Side-chain swaps in an antibody Fv against an MPN domain-containing protein

The target is an MPN domain-containing protein, with this sequence: MIYLETYLDDDRLPVIEKTKICEEKVTLNNPELIFNFLNKYLRLGKRTEEYVYLICFDTKSHPLGLFEISHGTVNSAVLSPREIYMKALLCGAANIVMVHNHPSGDVSPSQVDMNAMERIKSVGELLSLPLMDFIICGDISYFSAKKQSIL

The starting binder is an antibody Fv, with these variable domains: VH: DVQLVESGGGLVQPGGSRKLSCAASGFTFSDLNMHWVRQAPEMGLEWVAYISASLNWIYYGDTVKGRFTISRDNPKNTLFLQMTSLRSEDTAMYYCARVDDNEETYLVDMDYWGQGTSVTVSS VL: NIMLTQSPSSLAVSAGERVTMSCKSTQSLRDYLVSANALAWYQQKPGQSPKLLIYWASTRESGVPDRFTGSGSGTDFTLTINSVQPEDLAVYYCHQSYKTFTFGGGTKLEIK

Computed backbone of the complex, before any changes:
């Protein structure tokens, strides 16, 4: 499983840098596997700040990699479809999953979570890069929009 | 200029039905999330219903759930509230309100309100 | 369900005085994605539709005078009017949009 970061090269064009999270080939085709992976390797449910991750998948639902979209002071620019889909397009994603944590442990979505999900879903449909799930992680539990039939 | 104009109010018998309309102009109605909010005479504001621009998200207040239906006709720039099984407690001024689609603020609040239409449920 | 309790229910002050009013929530309104509290203040003048004054607890809506200040976090919020004007006669409602939507009971402001 690969951690991905975007940087500007000397010509101010975006490039992807890769860091290995683990050597093993992982299956992340359901929200429980995603939740367990992020808690094991990134300790997402134990974080004191909010983190937002993008997981990109190929046409066979194999994970291409994981981007950290933001952490700490999250603002409206963090949930911009432009930033999310620029990263997805750069790695050749066929579909995506968005994940963030609620440090409180309350995994129920806020109205902002619902609005962000709708905006990201709508842009993904236009780009043929569907948002397959929107996951909110706590320490011991998670919310999955797909599992709740919201997506 | 932005306008929201409610209509369809009036006097209704208990147990009756009424469909309210809200005509929108001066903005791209199909892009914006919409609310219905009501205010009984000499009382405070009560949120009634919400519908997202995509039609994927629809919520109701507990006092109206199962009796009221929010809908929209985006090509006609019109929001609707279908009310059924009306009660005296439903007597109120009914407002439609929009939420501006501002990506920088993630605004979730009603930045523009119509003037309202009055519904009276009385025998 | 999230409930909002406003206090006082009414108050009367002279023009030029400073006014504060309270809104308390049964649950925290902090949205982690925005790092802000999903609380708004609405003004309703007699015979008029409500008008948005403050959103995200402390951000003034465009065109709102700077004498209106929102503050607070979590469960406790305050609207302050610095030097009340005669045109500020209204009922003020707090509103939460963190999970579904709820209005407070309102605070009626009268000008002596």
């Amino acid at each position: 499983m690969i951690y991905l970061e975007t940087y500007l090269d000397d010509d101010r064009l975006p490039v992807i840098e890769k860091t290995k999270i683990c050597e093993e080939k992982v299956t992340l085709n359901n929200p429980e596997l995603i939740f367990n992976f992020l808690n094991k390797y990134l300790r997402l449910g134990k974080r004191t700040e909010e983190y937002v991750y993008l997981i990109c998948f190929d046409t066979k639902s194999h994970p291409l990699g994981l981007f950290e979209i933001s952490h700490g002071t999250v603002n409206s620019a963090v949930l911009s479809p432009r930033e999310i889909y620029m990263k997805a397009l750069l790695c050749g994603a066929a579909n995506i999953v968005m994940v963030h944590n609620h440090p409180s442990g309350d995994v129920s979505p806020s109205q902002v979570d619902m609005n962000a999900m709708e905006r990201i879903k709508s842009v993904g449909e236009l780009l043929s890069l569907p948002l397959m799930d929107f996951i909110i992680c706590g320490d011991i539990s998670y919310f999955s929009a797909k599992k709740q039939s919201i997506l | 200029d932005v306008q929201l104009v409610e209509s369809g109010g009036g006097l209704v018998q208990p147990g009756g039905s009424r469909k309210l309309s809200c005509a929108a102009s001066g903005f791209t109605f199909s892009d914006l999330n919409m609310h219905w909010v009501r205010q009984a005479p000499e009382m405070g504001l009560e949120w009634v219903a919400y519908i997202s621009a995509s039609l994927n998200w629809i919520y109701y207040g507990d006092t109206v759930k199962g009796r009221f239906t929010i809908s929209r006709d985006n090509p006609k720039n019109t929001l609707f509230l279908q009310m059924t099984s009306l009660r005296s407690e439903d007597t109120a001024m009914y407002y439609c309100a929009r939420v501006d689609d501002n990506e920088e603020t993630y605004l979730v609040d009603m930045d523009y309100w119509g003037q309202g239409t009055s519904v009276t449920v009385s025998s | 369900n999230i409930m909002l309790t406003q206090s006082p229910s009414s108050l009367a002050v002279s023009a030029g005085e400073r006014v504060t009013m309270s809104c308390k929530s049964t649950q925290s309104l902090r949205d982690y994605l925005v790092s802000a509290n999903a609380l708004a203040w609405y003004q309703q003048k007699p015979g008029q539709s409500p008008k948005l004054l403050i959103y995200w607890a402390s951000t003034r809506e465009s065109g709102v005078p700077d004498r209106f200040t929102g503050s607070g976090s979590g469960t406790d919020f305050t609207l302050t009017i610095n030097s009340v004007q005669p045109e500020d006669l209204a009922v003020y409602y707090c509103h939460q949009s963190y999970k579904t939507f709820t209005f407070g009971g309102g605070t009626k402001l009268e000008i002596k």

The site centres on a target helix running from about Q111 to E125, together with neighbouring loops that carry E50, G72 to S80, and H102 to S110. The heavy chain meets the helix around E118 and R119 and reaches across to S76. The light chain covers the start of the helix and extends its CDR-L1 toward E50 and H100.

Every structure and every effect on binding described here is computed, and none is measured. Antibody residues are numbered sequentially along each chain and are called heavy-chain or light-chain; residues without that label belong to the target. Each variant is built on, and compared with, the best design so far, which we call the parent.

We begin with light-chain L33F, and predicted affinity falls sharply. In the parent, this CDR-L1 leucine nestles among L79, H100, V112 and D113, while its backbone hydrogen-bonds to E50. With phenylalanine, the complex cannot be modelled reliably, so we have no new contacts to read. A rigid, larger ring may simply fit poorly in that space.

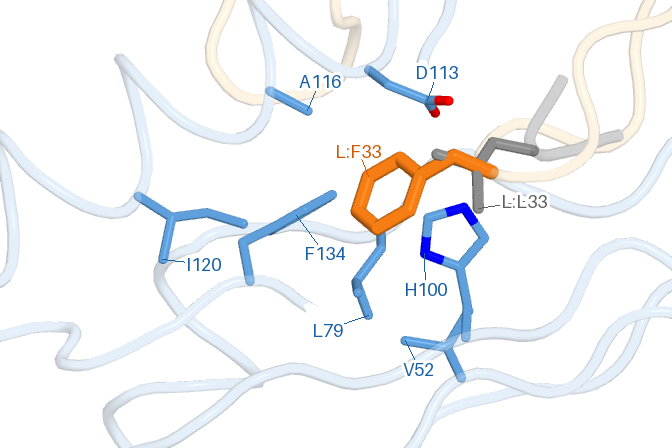
Light-chain L33F near target V52, L79, H100 and D113, with the old side chain in gray, the new one in orange and target residues in blue. Here and below, any dashes link polar atoms that lie close in one sampled model; the description keeps to bonds found in a majority of the models.

Heavy-chain Y59R with light-chain D31F is also expected to reduce affinity greatly. The tyrosine, in CDR-H2, only grazes Q111 and M114. The aspartate, in CDR-L1, hydrogen-bonds to S110 and rests against V112, although it sits near the like charge of D113. Phenylalanine would remove that repulsion but cannot make the hydrogen bond. The variant has no dependable binding geometry, and either swap could be responsible.

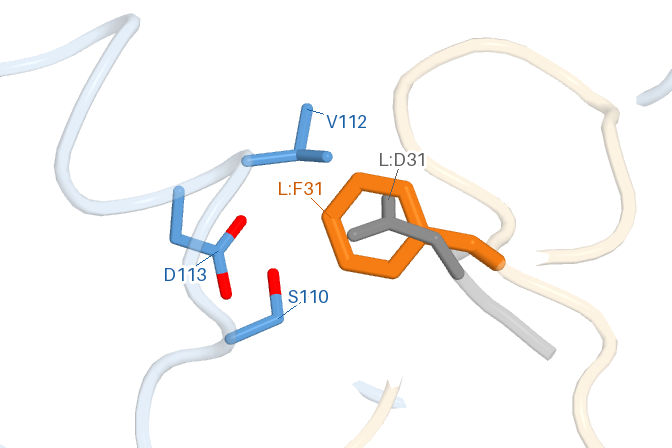
Light-chain D31F beside target S110, V112 and D113.

Light-chain L33V/S35A scores far below the parent, again without a trustworthy model of the complex. The serine makes only glancing contact with G72, T73 and V74, so the shortened leucine is the likelier culprit, though the pair does not prove it. With both a larger and a smaller replacement faring badly, the pocket seems to suit leucine's size and shape.

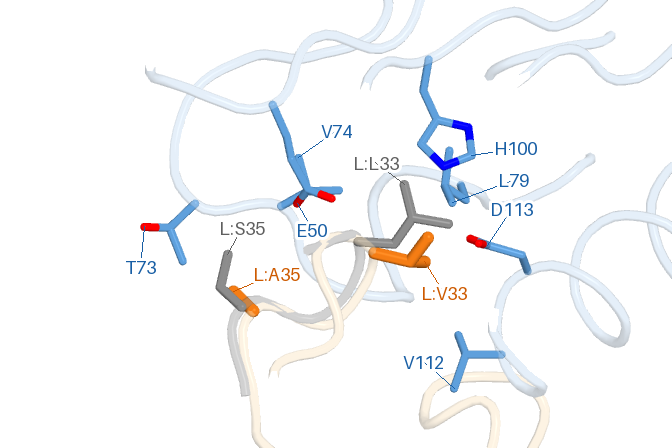
Light-chain L33V/S35A with target E50, T73, V74, L79, H100 and V112.

Light-chain S35R is predicted to be beneficial. Where serine hardly reaches the target, arginine forms a salt bridge with E50, hydrogen-bonds to S70 and to the backbones of E50 and G72, and lies along H71, G72, V74 and A77. Its length and its positive, hydrogen-donating tip plausibly suit a patch offering a carboxylate and backbone carbonyls. Elsewhere, heavy-chain Y106 picks up V78, while heavy-chain E104 loses its backbone bond to S76. This variant becomes the parent.

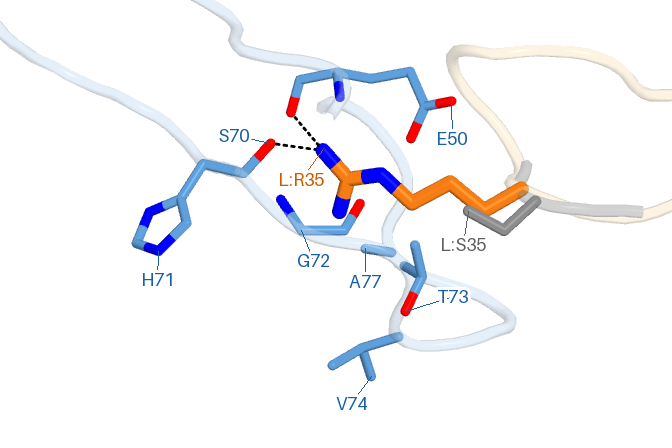
Light-chain S35R with target E50, S70, H71, G72, V74 and A77.

With heavy-chain N33K and light-chain Y32H, predicted affinity increases. The CDR-H1 asparagine scarcely meets N115, whereas lysine leans against it and forms a salt bridge with E118. In CDR-L1, histidine keeps the tyrosine's contacts with E50, H102 and P103 and its hydrogen bond to S104, and adds a hydrogen bond to E50. Each swap gives an acidic target residue a new partner, so either or both may account for the gain. Both are carried forward.

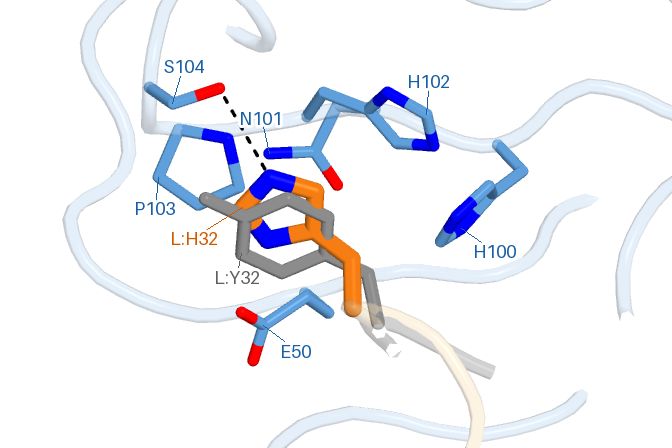
Light-chain Y32H with target E50, H102, P103 and S104.

Light-chain V34D is predicted to be strongly deleterious. Valine sits against V112; aspartate gives up that contact and makes a backbone-to-backbone hydrogen bond with V74. The whole antibody shifts on the target, and heavy-chain S52 and S54 lose contacts with E118. A charge is probably hard to accommodate in this nonpolar spot.

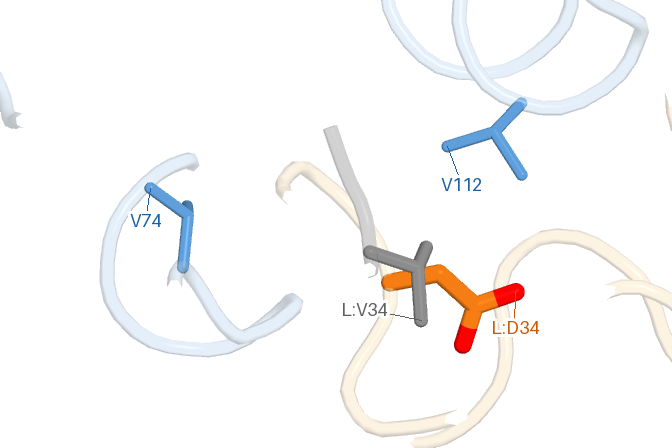
Light-chain V34D with target V74 and V112.

Light-chain L33F/R35N brings a steep fall in predicted affinity. This time the ring can be placed, touching V52, V74, L79, H100 and V112 but not the leucine's neighbour D113. Asparagine touches only T73, giving up arginine's salt bridge with E50 and its bond to the G72 backbone. Since the phenylalanine already fared badly alone, we cannot tell how much the lost arginine costs. A well-surrounded ring does not guarantee a better prediction.

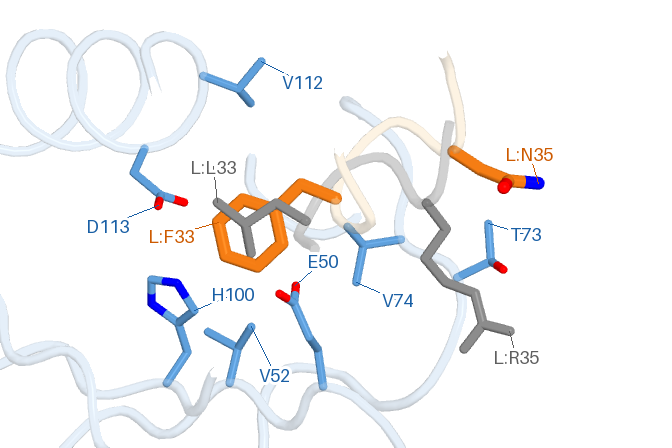
Light-chain L33F/R35N with target E50, V52, T73, V74, H100 and V112.

Heavy-chain S52N with light-chain D31E scores below the parent. Both keep their hydrogen bonds, the CDR-H2 asparagine to E118 and the glutamate to S110, and the asparagine also presses against E118. The longer glutamate, however, brings its negative charge close to D113, and heavy-chain Y106 lets go of S76. Repulsion is a reasonable guess at the cause, but neither swap is tested alone.

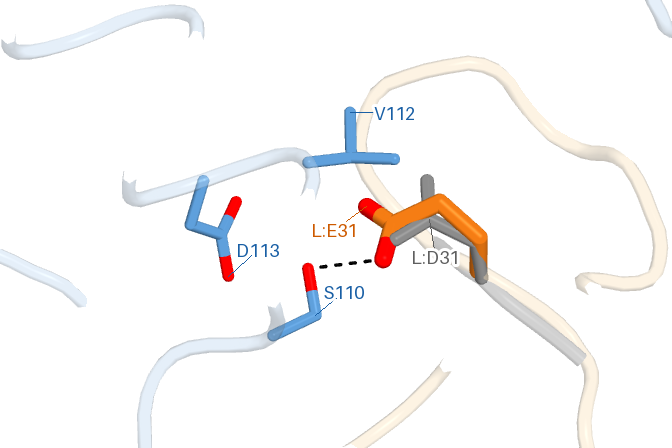
Light-chain D31E beside target S110, V112 and D113.

For heavy-chain E103M with light-chain V34R, predicted affinity decreases markedly. In the parent, the CDR-H3 glutamate lies against S80 and R119, and the valine against V112. No reliable arrangement emerges for the variant. Methionine removes a negative charge near R119, and arginine puts a bulky charge where aspartate was already poorly tolerated; either could contribute.

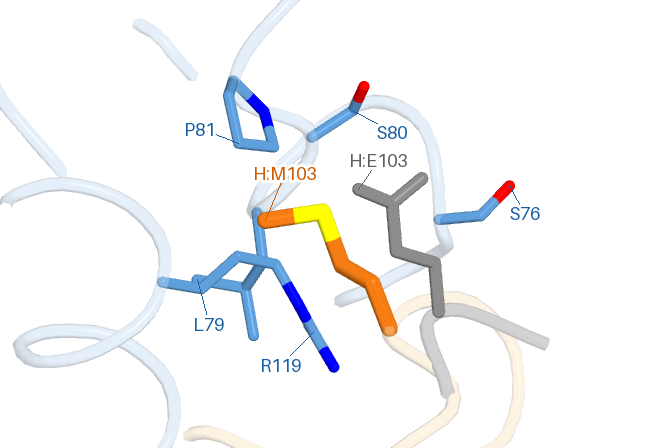
Heavy-chain E103M near target S80, P81 and R119, with the variant laid onto the earlier design's pose.

Heavy-chain Y50N with light-chain R35Q is expected to reduce affinity. The CDR-H2 tyrosine hydrogen-bonds to Q111, while the shorter asparagine makes no lasting contact. Glutamine still hydrogen-bonds to E50 and touches T73, but it cannot form a salt bridge and it loses G72. Heavy-chain S52 and S54 each drop a hydrogen bond to E118 as well. With losses on both chains, the cost cannot be divided between the swaps.

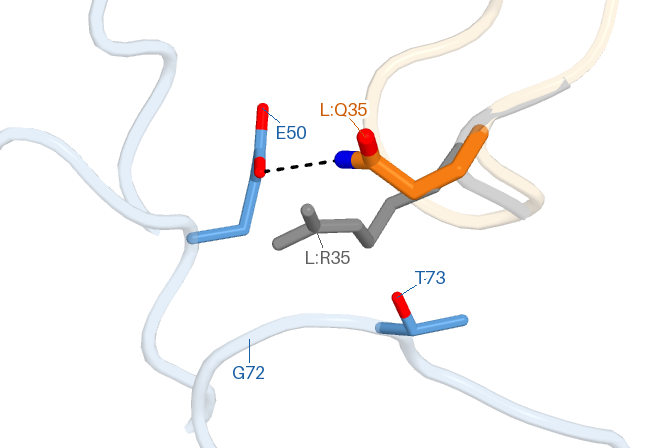
Light-chain R35Q with target E50, G72 and T73.

Light-chain V34E scores far below the parent. Glutamate retains the contact with V112, so the local picture explains little. Farther away, heavy-chain Y50 loses its hydrogen bond to Q111 and heavy-chain D101 its salt bridge with R119, despite some new CDR-H3 contacts. Aspartate, glutamate and, in a pair, arginine have now all accompanied large losses here, which suggests that the position needs a small, uncharged side chain.

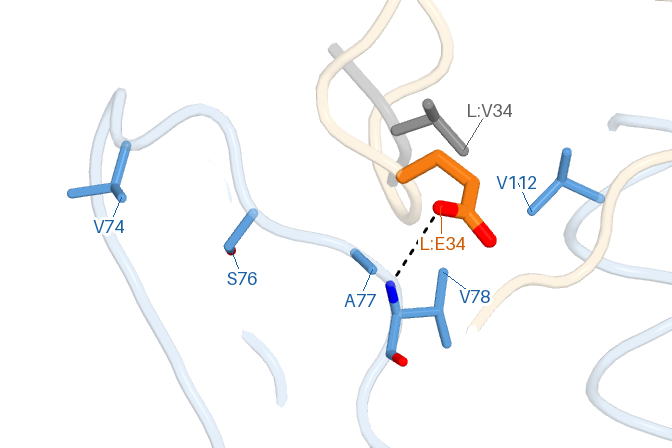
Light-chain V34E with target V74, S76, A77, V78 and V112.

Predicted affinity falls with light-chain K99Y. This CDR-L3 lysine forms a salt bridge with D106, hydrogen-bonds to S108 and lies against S108 and S110. Tyrosine merely brushes P109. Heavy-chain L55 gains contacts with E118 and K121, evidently without making up the difference. As a single swap, this is good evidence that the acidic, polar loop favors a flexible, positive partner over an aromatic one.

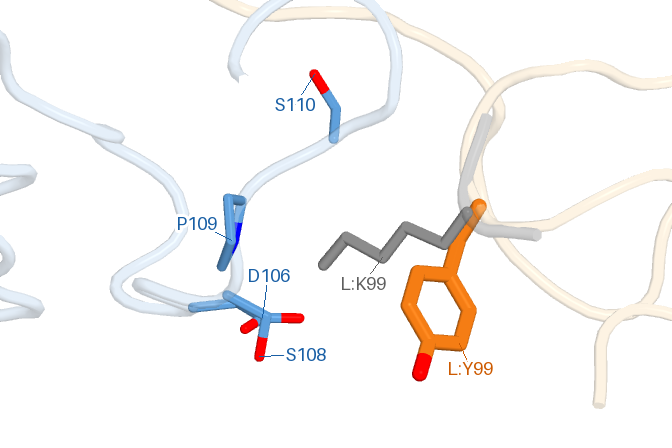
Light-chain K99Y with target D106, S108, P109 and S110.

Heavy-chain E103N with light-chain F101Y is predicted to be deleterious. Asparagine trades the glutamate's contacts with S80 and R119 for a hydrogen bond to R119. Tyrosine, in CDR-L3, stays against Q111 and adds a hydrogen bond to it. Those new bonds look attractive, and the contacts do not clearly explain the result. Losing a negative charge near R119, as the methionine variant also did, is one possibility.

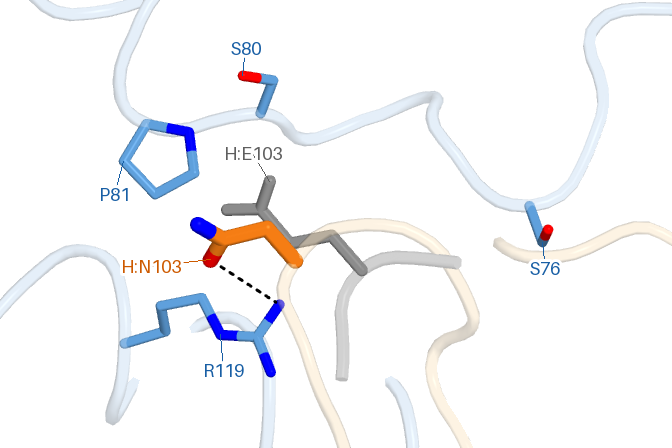
Heavy-chain E103N with target S76, S80, P81 and R119.

Heavy-chain D101N with light-chain Y98N is expected to reduce affinity substantially. The CDR-H3 aspartate touches N115 and forms a salt bridge with R119; asparagine offers only a neutral hydrogen bond to R119. In CDR-L3, the backbone bond to Q111 survives, but the tyrosine's contact with S110 is gone. The missing salt bridge is a plausible cause, although the two swaps are not separated.

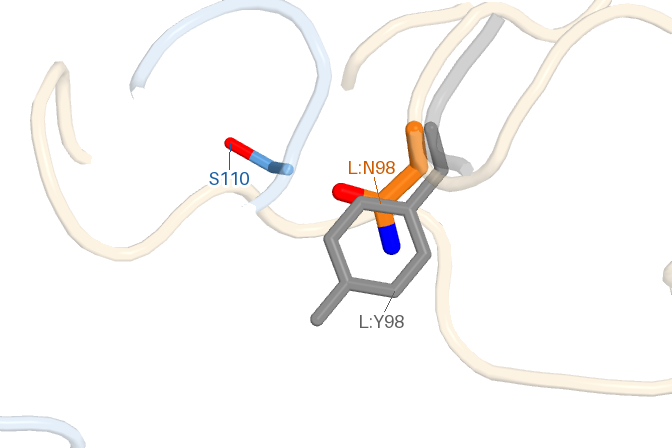
Light-chain Y98N beside target S110.

Heavy-chain A53N/S54L is expected to enhance affinity. Asparagine, like the alanine before it, only skims E118. Leucine gives up the serine's side-chain hydrogen bond to E118 but keeps the backbone one, and spreads over E118, R119 and S122. Neighbouring heavy-chain L55 gains a backbone bond to E118 and contacts with E118 and K121, though similar gains appeared in poorer variants. Leucine probably helps by covering the nonpolar stems of the helix's side chains, but asparagine could also affect the loop's shape. Both swaps enter the parent.

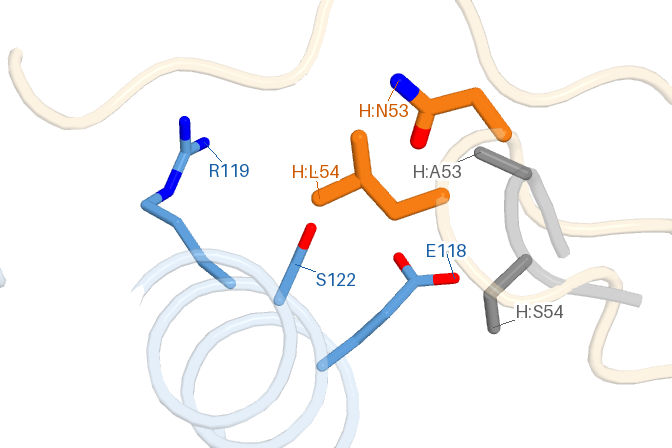
Heavy-chain A53N/S54L with target E118, R119 and S122.

With heavy-chain S52F and light-chain D31S, predicted affinity falls a long way. Phenylalanine rests against M114 and E118 but cannot replace the serine's hydrogen bond to E118. On the light chain, serine makes only faint contact with S110 and V112, losing the aspartate's hydrogen bond. Heavy-chain Y50 also loses its bond to Q111. The added nonpolar contact apparently fails to offset these polar losses, whichever swap matters more.

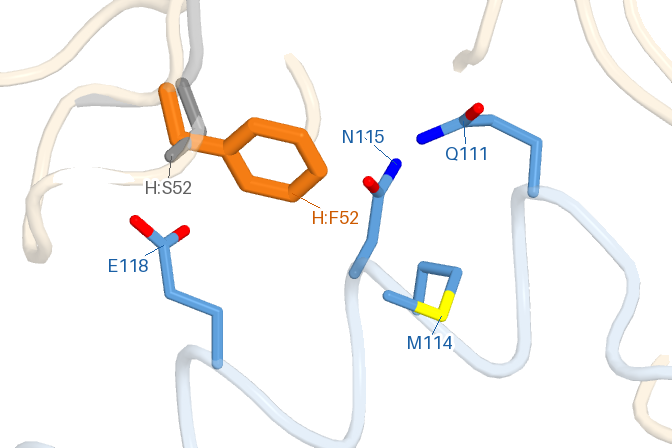
Heavy-chain S52F with target Q111, M114, N115 and E118.

Heavy-chain Y106R with light-chain Y98D is predicted to be neutral, and the parent is kept. In CDR-H3, arginine touches S76 where tyrosine touched V78. The aspartate preserves the backbone bond to Q111 and loses the contact with S110, just as asparagine did. Unless the swaps offset each other, neither tyrosine is essential, which points toward heavy-chain D101N as the costly part of that earlier pair.

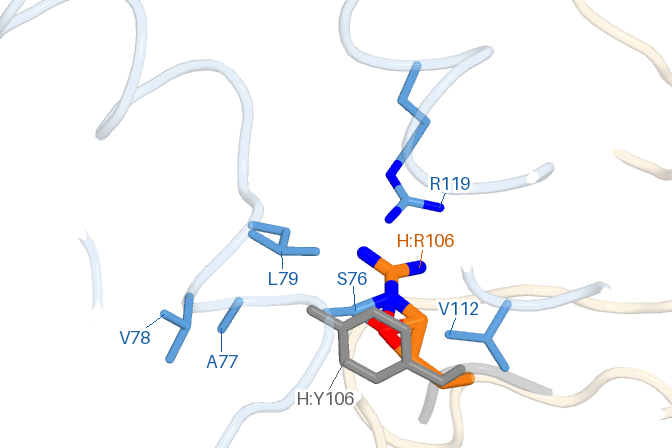
Heavy-chain Y106R with target S76, A77, V78, L79 and R119.

The best design overall therefore carries heavy-chain N33K/A53N/S54L and light-chain Y32H/S35R. Its predicted affinity is far above that of the starting antibody, and its interface is modelled with confidence.

Here is its sequence: VH: DVQLVESGGGLVQPGGSRKLSCAASGFTFSDLKMHWVRQAPEMGLEWVAYISNLLNWIYYGDTVKGRFTISRDNPKNTLFLQMTSLRSEDTAMYYCARVDDNEETYLVDMDYWGQGTSVTVSS VL: NIMLTQSPSSLAVSAGERVTMSCKSTQSLRDHLVRANALAWYQQKPGQSPKLLIYWASTRESGVPDRFTGSGSGTDFTLTINSVQPEDLAVYYCHQSYKTFTFGGGTKLEIK

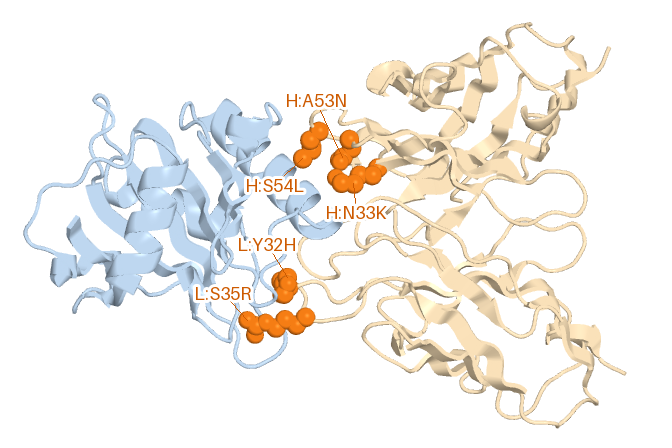
The whole final complex, with the target in pale blue, the binder in pale orange and the side chains that differ from the start as orange spheres.

So what does this target want? The predictions favor positive partners for its acidic residues: light-chain R35 at E50 and light-chain K99 at D106, each supported by a single swap, and heavy-chain K33 at E118, supported as part of a pair. Light-chain H32 and R30 also engage E50 in the final model. Opposite R119 they favor an acid, particularly heavy-chain D101.

They also favor snug aliphatic side chains at light-chain L33 and V34, around H100 and V112, and nonpolar cover along the helix from heavy-chain L54, L55 and W57. Hydrogen bonds from heavy-chain Y50 to Q111, heavy-chain S52 to E118 and light-chain D31 to S110 appear worth keeping, though those positions were changed only in pairs. Heavy-chain Y106 and light-chain Y98 look more forgiving.

What the predictions argue against is resizing light-chain L33, charging light-chain V34, extending an acid toward D113, or trading a salt bridge for a neutral side chain.